User: An aspartate on a loop of SasA, a predicted cell-wall-anchored protein, lies where a nanobody's CDR1, CDR2 and framework converge. What surrounds it?

The SasA target: MFENCQNFDQPLDEWDVSSVESMYGMFQHCEYFDQPLDDWDVSSVKDMFCMFDGCKRFNQPLNDWDTSSVENMGCMFRDCSSFNQPLDNWDTSNVAKMGQMFSGCSRFNQNIDRWRISKVREAHSMFSGCDSLARRSRWYPD

The starting nanobody: DVQLQASGGGSVQAGGSLRLSCVASQNIADFFRLGWYRQVPGSQRERVALILRRKIIYAGSVEGRFTISRDNAKNSIYLQMNNLKPEDSAVYYCRAKGKSAYWGQGTQVTVSS

The predicted pose of the binder on its target:
Amino acid sequence: MFENCQNFDQPLDEWDVSSVESMYGMFQHCEYFDQPLDDWDVSSVKDMFCMFDGCKRFNQPLNDWDTSSVENMGCMFRDCSSFNQPLDNWDTSNVAKMGQMFSGCSRFNQNIDRWRISKVREAHSMFSGCDSLARRSRWYPD
Amino acid sequence: DVQLQASGGGSVQAGGSLRLSCVASQNIADFFRLGWYRQVPGSQRERVALILRRKIIYAGSVEGRFTISRDNAKNSIYLQMNNLKPEDSAVYYCRAKGKSAYWGQGTQVTVSS
Repeated sequence: MFENCQNFDQPLDEWDVSSVESMYGMFQHCEYFDQPLDDWDVSSVKDMFCMFDGCKRFNQPLNDWDTSSVENMGCMFRDCSSFNQPLDNWDTSNVAKMGQMFSGCSRFNQNIDRWRISKVREAHSMFSGCDSLARRSRWYPD
Repeated sequence: DVQLQASGGGSVQAGGSLRLSCVASQNIADFFRLGWYRQVPGSQRERVALILRRKIIYAGSVEGRFTISRDNAKNSIYLQMNNLKPEDSAVYYCRAKGKSAYWGQGTQVTVSS
């Protein structure tokens, strides 16, 4: 867990995370965290719950991640008030939970209509506080 | 240390085709991320195409016109570029990422109208 967020002595994008299965809360409450992560091999990750919860400055590209093993994205970007990166390439076909995923993402305005949501069982408050979002995804209930 | 050698660039008229090649000094099966990037002067490098473990990704501007492929036996990555447009003119770079990232030297593609 990197909840302290201030003890990174090398670029994180060079880390080998290819065997990691859980990134649960990895950067939770790291208010100033904004390092590149787009080179990470996340293909083994199943759990991204609250991974960036409270990362108010985070706005790094993630669209090239292989998310195909992920089952939980709940609160993943909660209160990421600076976050506005494309995520339309993500494979969400195994995701069961998306509750509050973008809650408080006041700058988020990306089209995720292509996401597959057939396994999603929780999506409550997914876009609460997304003040810049022009319209909610077509698959999201009114 | 991994060496990547890119080739196949050149000049072509709009609507034409080119095939870029990138040969690696070691087995490319060891990399989880293989790709082509391009850069015009004064701009940042942009991702054109990637081969990941379980999918291939293209930039929207090239989808349907470009095809990335690999040949593990030849330790090579290719970019087939069809229906080229002047806006595709750039220096093209191959990249391989495993534990570390390695870049090839650029190869110039110039598309005239």

Model: That is target D64, on an acidic patch with D38, D39, D41 and D66. It forms salt bridges with binder R33 and R47, and binder L50 and I57 rest against it. Numbering is sequential along each chain, not by an antibody scheme. All structures and binding outcomes here are computed, not measured.

User: Is R53W, in CDR2, favourable for binding?

Model: No, it is predicted to be unfavourable. R53 forms a salt bridge with target D41, which a bulky, neutral tryptophan cannot replace, and the variant has no reliable pose.

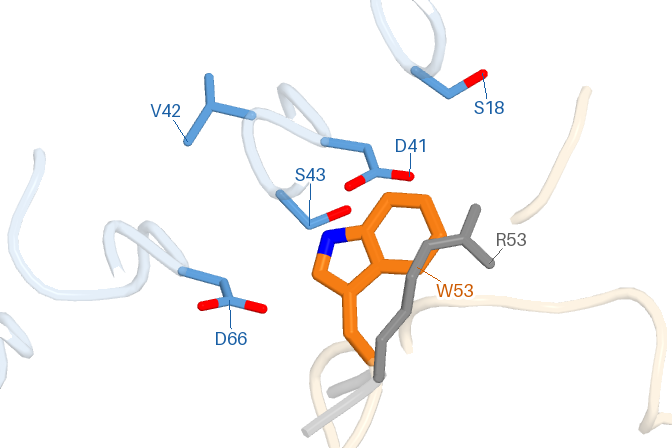
R53W laid onto the earlier pose near D41 and S43, with the old side chain gray, the new one orange and target residues blue. Each close-up shows one of several predicted models, with close polar atoms joined by dashes; some don't hold up in repeat predictions, and the text doesn't count them.

User: Could A29L+R54K, in CDR1 and CDR2, weaken the interaction?

Model: Yes, weaker binding is predicted. A29 has no lasting contact, whereas R54 pairs with target D66 and hydrogen-bonds to S68, S69 and the S43 backbone. The new pose is uncertain, and neither mutation can be blamed individually.

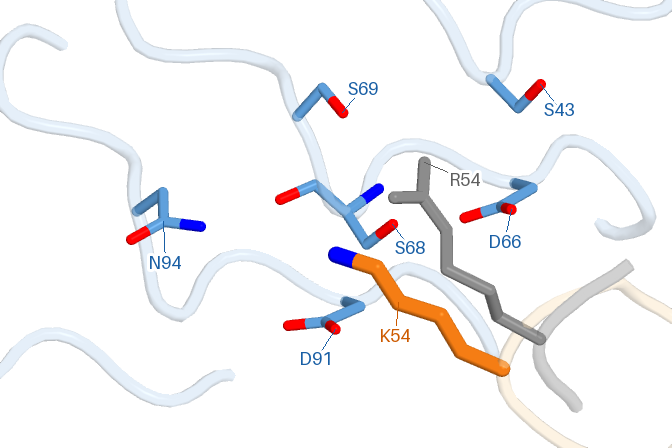
R54K laid onto the earlier pose near S43, D66, S68 and S69.

User: If CDR2 carried K55M, would binding get stronger?

Model: Yes, it is expected to. Lysine's hydrogen bonds to the target backbone at W65 and N89 give way to methionine lying against D66, while binder R33 gains a hydrogen bond to the D64 backbone. Packing may suit this spot better than charge. K55M enters the running best.

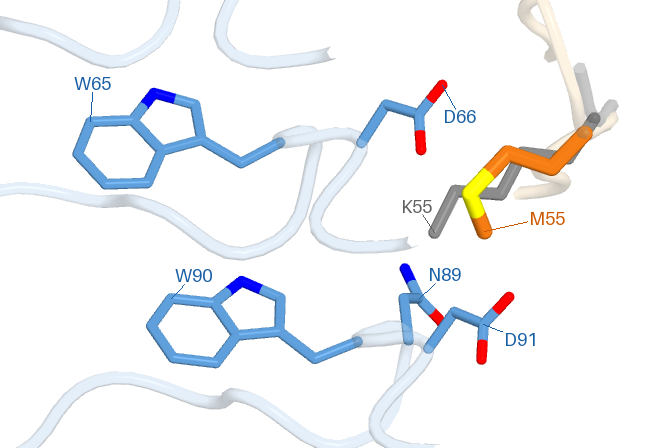
K55M near W65, D66 and N89.

User: Does R53V+I57V, both in CDR2, help or hurt?

Model: It hurts badly in the prediction. In the running best, R53 engages target D41 and S43, and I57 lies against D64 and N89. The valines remove a charge and shorten both side chains, and no dependable pose emerges.

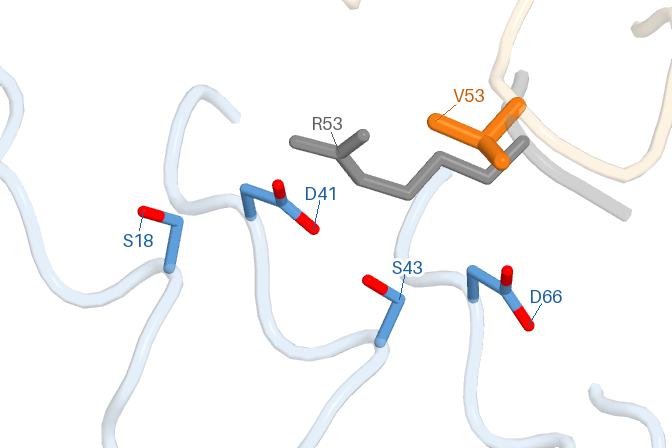
R53V near D41 and S43.

User: How does I57V alone affect the bound state?

Model: The modelled bound state is destabilised, with an uncertain pose. Valine is one carbon smaller and may fall short of target D64 and N89. The drop is milder than the pair's, suggesting that R53V adds its own cost.

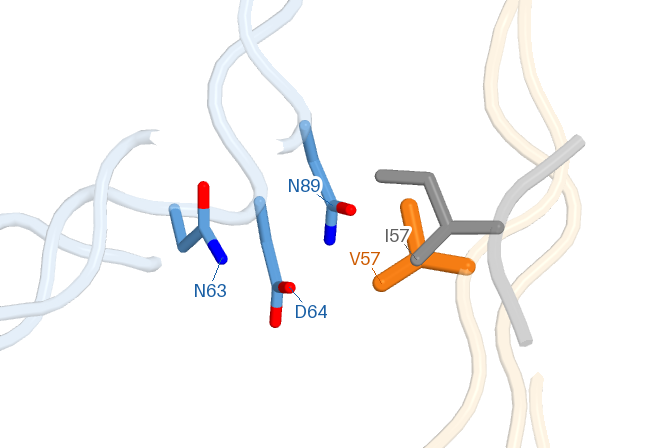
I57V near D64 and N89.

User: Is K97I, in CDR3, a favourable change?

Model: No, it is predicted to be strongly unfavourable. K97 rests on target D39, and the isoleucine variant finds no trustworthy pose. Even without a salt bridge, lysine's reach and charge probably suit that aspartate.

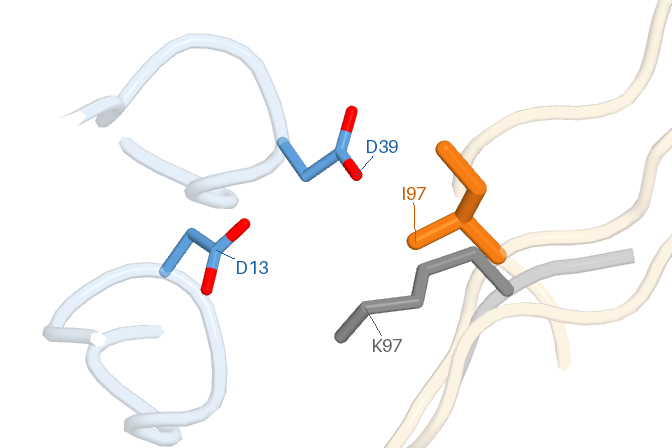
K97I near D13 and D39.

User: Could R54N weaken the interaction?

Model: Yes, by a large predicted margin. Here R54 hydrogen-bonds to target S68 and S69. Shorter, neutral asparagine may fail to anchor this version of CDR2, though the pose is too uncertain to tell.

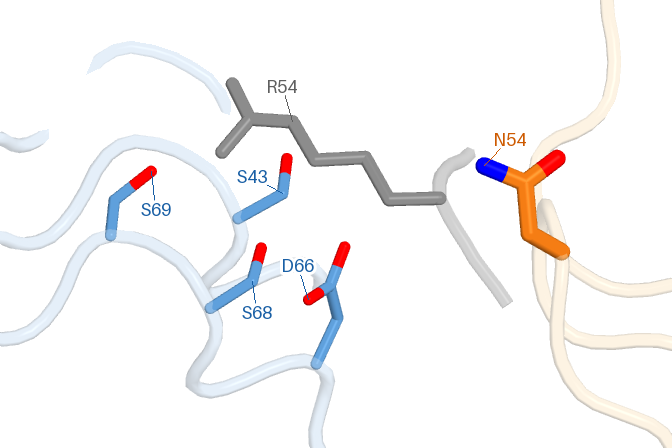
R54N near D66, S68 and S69.

User: With L50Q+R95L, in CDR2 and CDR3, would binding get stronger?

Model: No, it is expected to weaken sharply. The pair makes the leucine against target D64 polar and removes the salt bridge to D39. No credible pose results, and either mutation could be responsible.

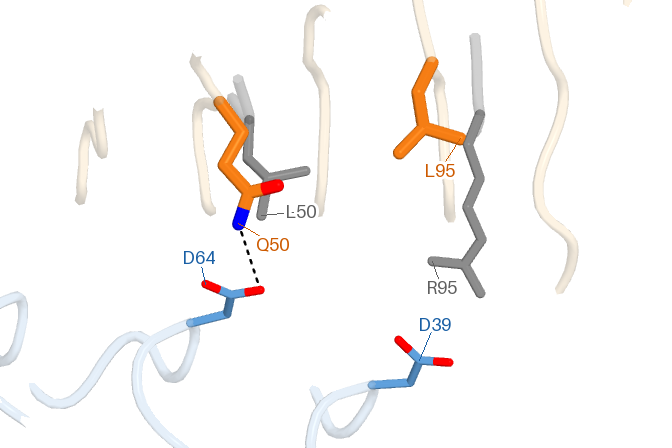
L50Q+R95L near D39 and D64.

User: Does L50Y help or hurt?

Model: It hurts greatly in the prediction, leaving the pose unresolved. Tyrosine's ring may be too large for the space leucine fills against target D64.

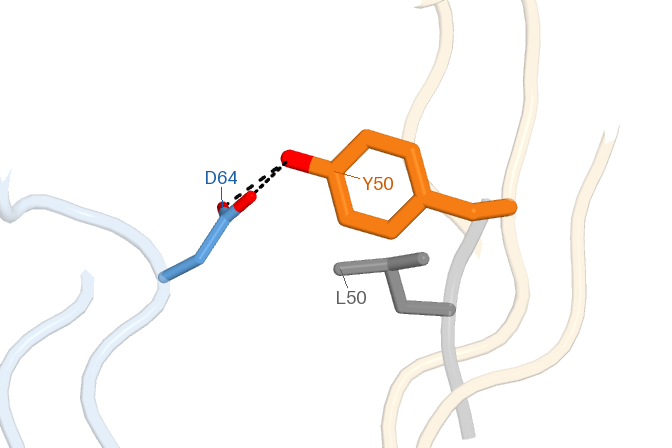
L50Y near D64.

User: What does L50I+R53K do to the bound state?

Model: The modelled bound state is stabilised. I50 still lies against target D64, and K53 keeps the D41 salt bridge and S43 hydrogen bond. These unchanged contacts neither explain the gain nor show which mutation supplies it. Both join K55M in the running best.

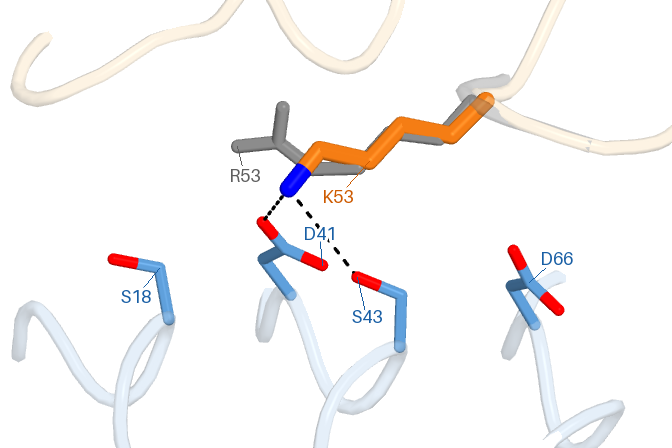
R53K near D41 and S43.

User: Is I57L favourable?

Model: It is predicted to be neutral. Leucine covers target D64 and N89 as isoleucine does, suggesting that size matters more than branching. Binder M55 picks up contact with D66, but the running best keeps I57.

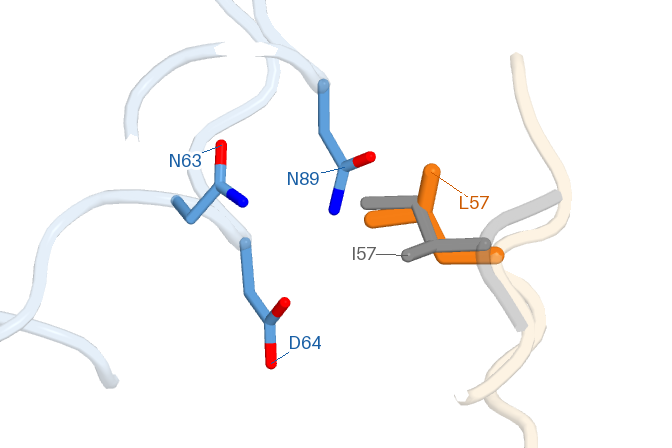
I57L near D64 and N89.

User: Could R33K+K53L, in CDR1 and CDR2, weaken the interaction?

Model: Yes, a severe loss is predicted, with no convincing pose. R33 pairs with target D39 and hydrogen-bonds to the D38 and D64 backbones, a network lysine may struggle to span. Leucine cannot reproduce K53's bonds to D41 and S43. This step cannot separate the two effects.

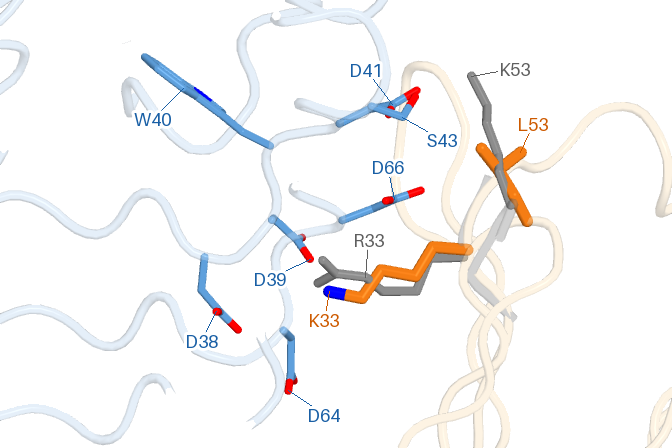
R33K+K53L laid onto the earlier pose near D38, D39, D41 and D64.

User: If the binder carried I57R, would binding get stronger?

Model: No, it is expected to become much weaker. Arginine touches target N89 and hydrogen-bonds to its backbone, but leaves D64. Binder R33 trades its D64 backbone bond for a salt bridge, and M55 meets D66. Nonpolar packing on D64 seems to be worth more than these additions.

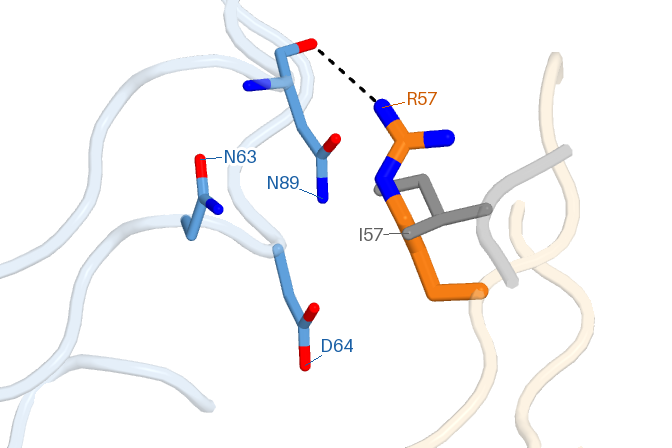
I57R near D64 and N89.

User: Does L52G, in CDR2, help or hurt?

Model: It helps, according to the prediction. L52 only grazes target D64 and D66, and glycine makes no lasting contact, but binder M55 now settles against W65 and D66. Removing the side chain may give the loop room or flexibility to fit. L52G joins the running best.

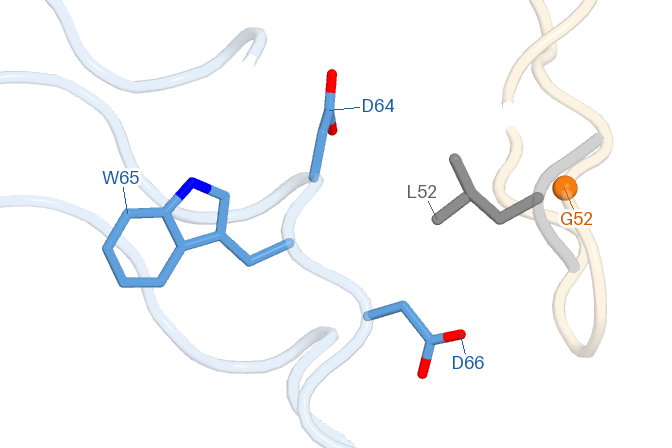
L52G near D64, W65 and D66.

User: How does R95Q affect the bound state?

Model: The modelled bound state is heavily destabilised. The salt bridge to target D39 disappears, and glutamine finds no steady partner. Binder K53 also loses target S43, and M55 loses W65.

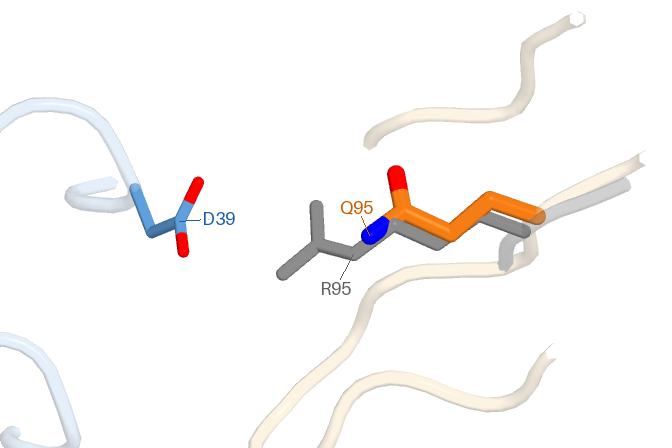
R95Q near D39.

User: Is R95L favourable on its own?

Model: No, it is predicted to be very unfavourable. The bridge to target D39 goes while the other contacts hold. Polar and nonpolar replacements both cost heavily, which points to arginine's charge and reach.

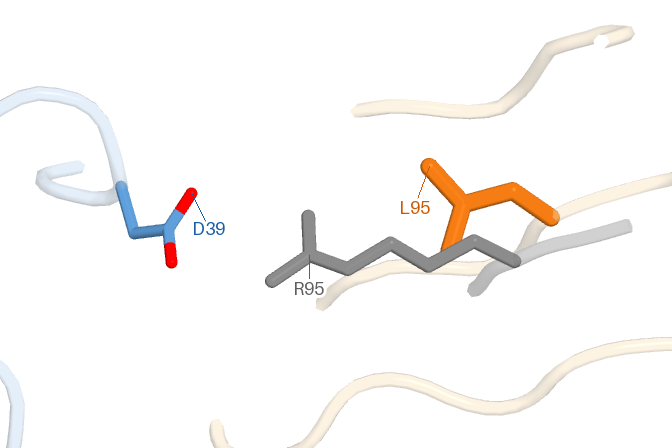
R95L near D39.

User: Could R54N weaken the present running best?

Model: Unlikely; predicted binding stays similar. Arginine's links to target S43, S68 and S69 go, and a hydrogen bond to D66 replaces the salt bridge. The same mutation is very costly before L50I, R53K and L52G, so the reshaped loop may depend less on this arginine. R54 stays.

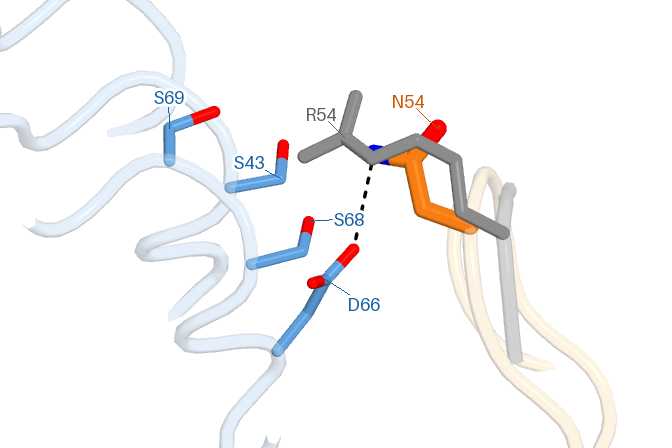
R54N near S43, D66, S68 and S69.

User: Which design comes out best overall?

Model: The one carrying L50I+L52G+R53K+K55M, all in CDR2. It is predicted to bind far better than the start, with a confidently modelled interface.

Its sequence: DVQLQASGGGSVQAGGSLRLSCVASQNIADFFRLGWYRQVPGSQRERVAIIGKRMIIYAGSVEGRFTISRDNAKNSIYLQMNNLKPEDSAVYYCRAKGKSAYWGQGTQVTVSS

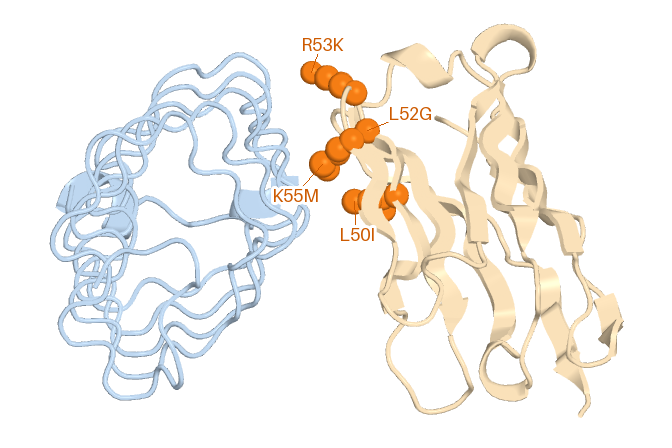
The final complex, target pale blue and binder pale orange, with side chains that differ from the start as orange spheres.

User: What does this target want from a binder?

Model: The predictions favour positive side chains at particular aspartates: binder R95 and K97 at target D39, and lysine or arginine at 53 for D41. Binder R33 also bridges to D39, R47 bridges to D64, and F32 rests on W40 and D41, though none is tested alone. R54 reaches target D66 and nearby serines, but its importance depends on the surrounding loop.

Elsewhere they favour nonpolar packing: isoleucine or leucine at binder 50 and 57 against target D64, and methionine at 55 against W65 and D66, with glycine at 52. They disfavour losing the charge at 53, 95 or 97, tyrosine at 50, and valine or arginine at 57. Even on this acidic surface, positive charge appears to pay only where it fits.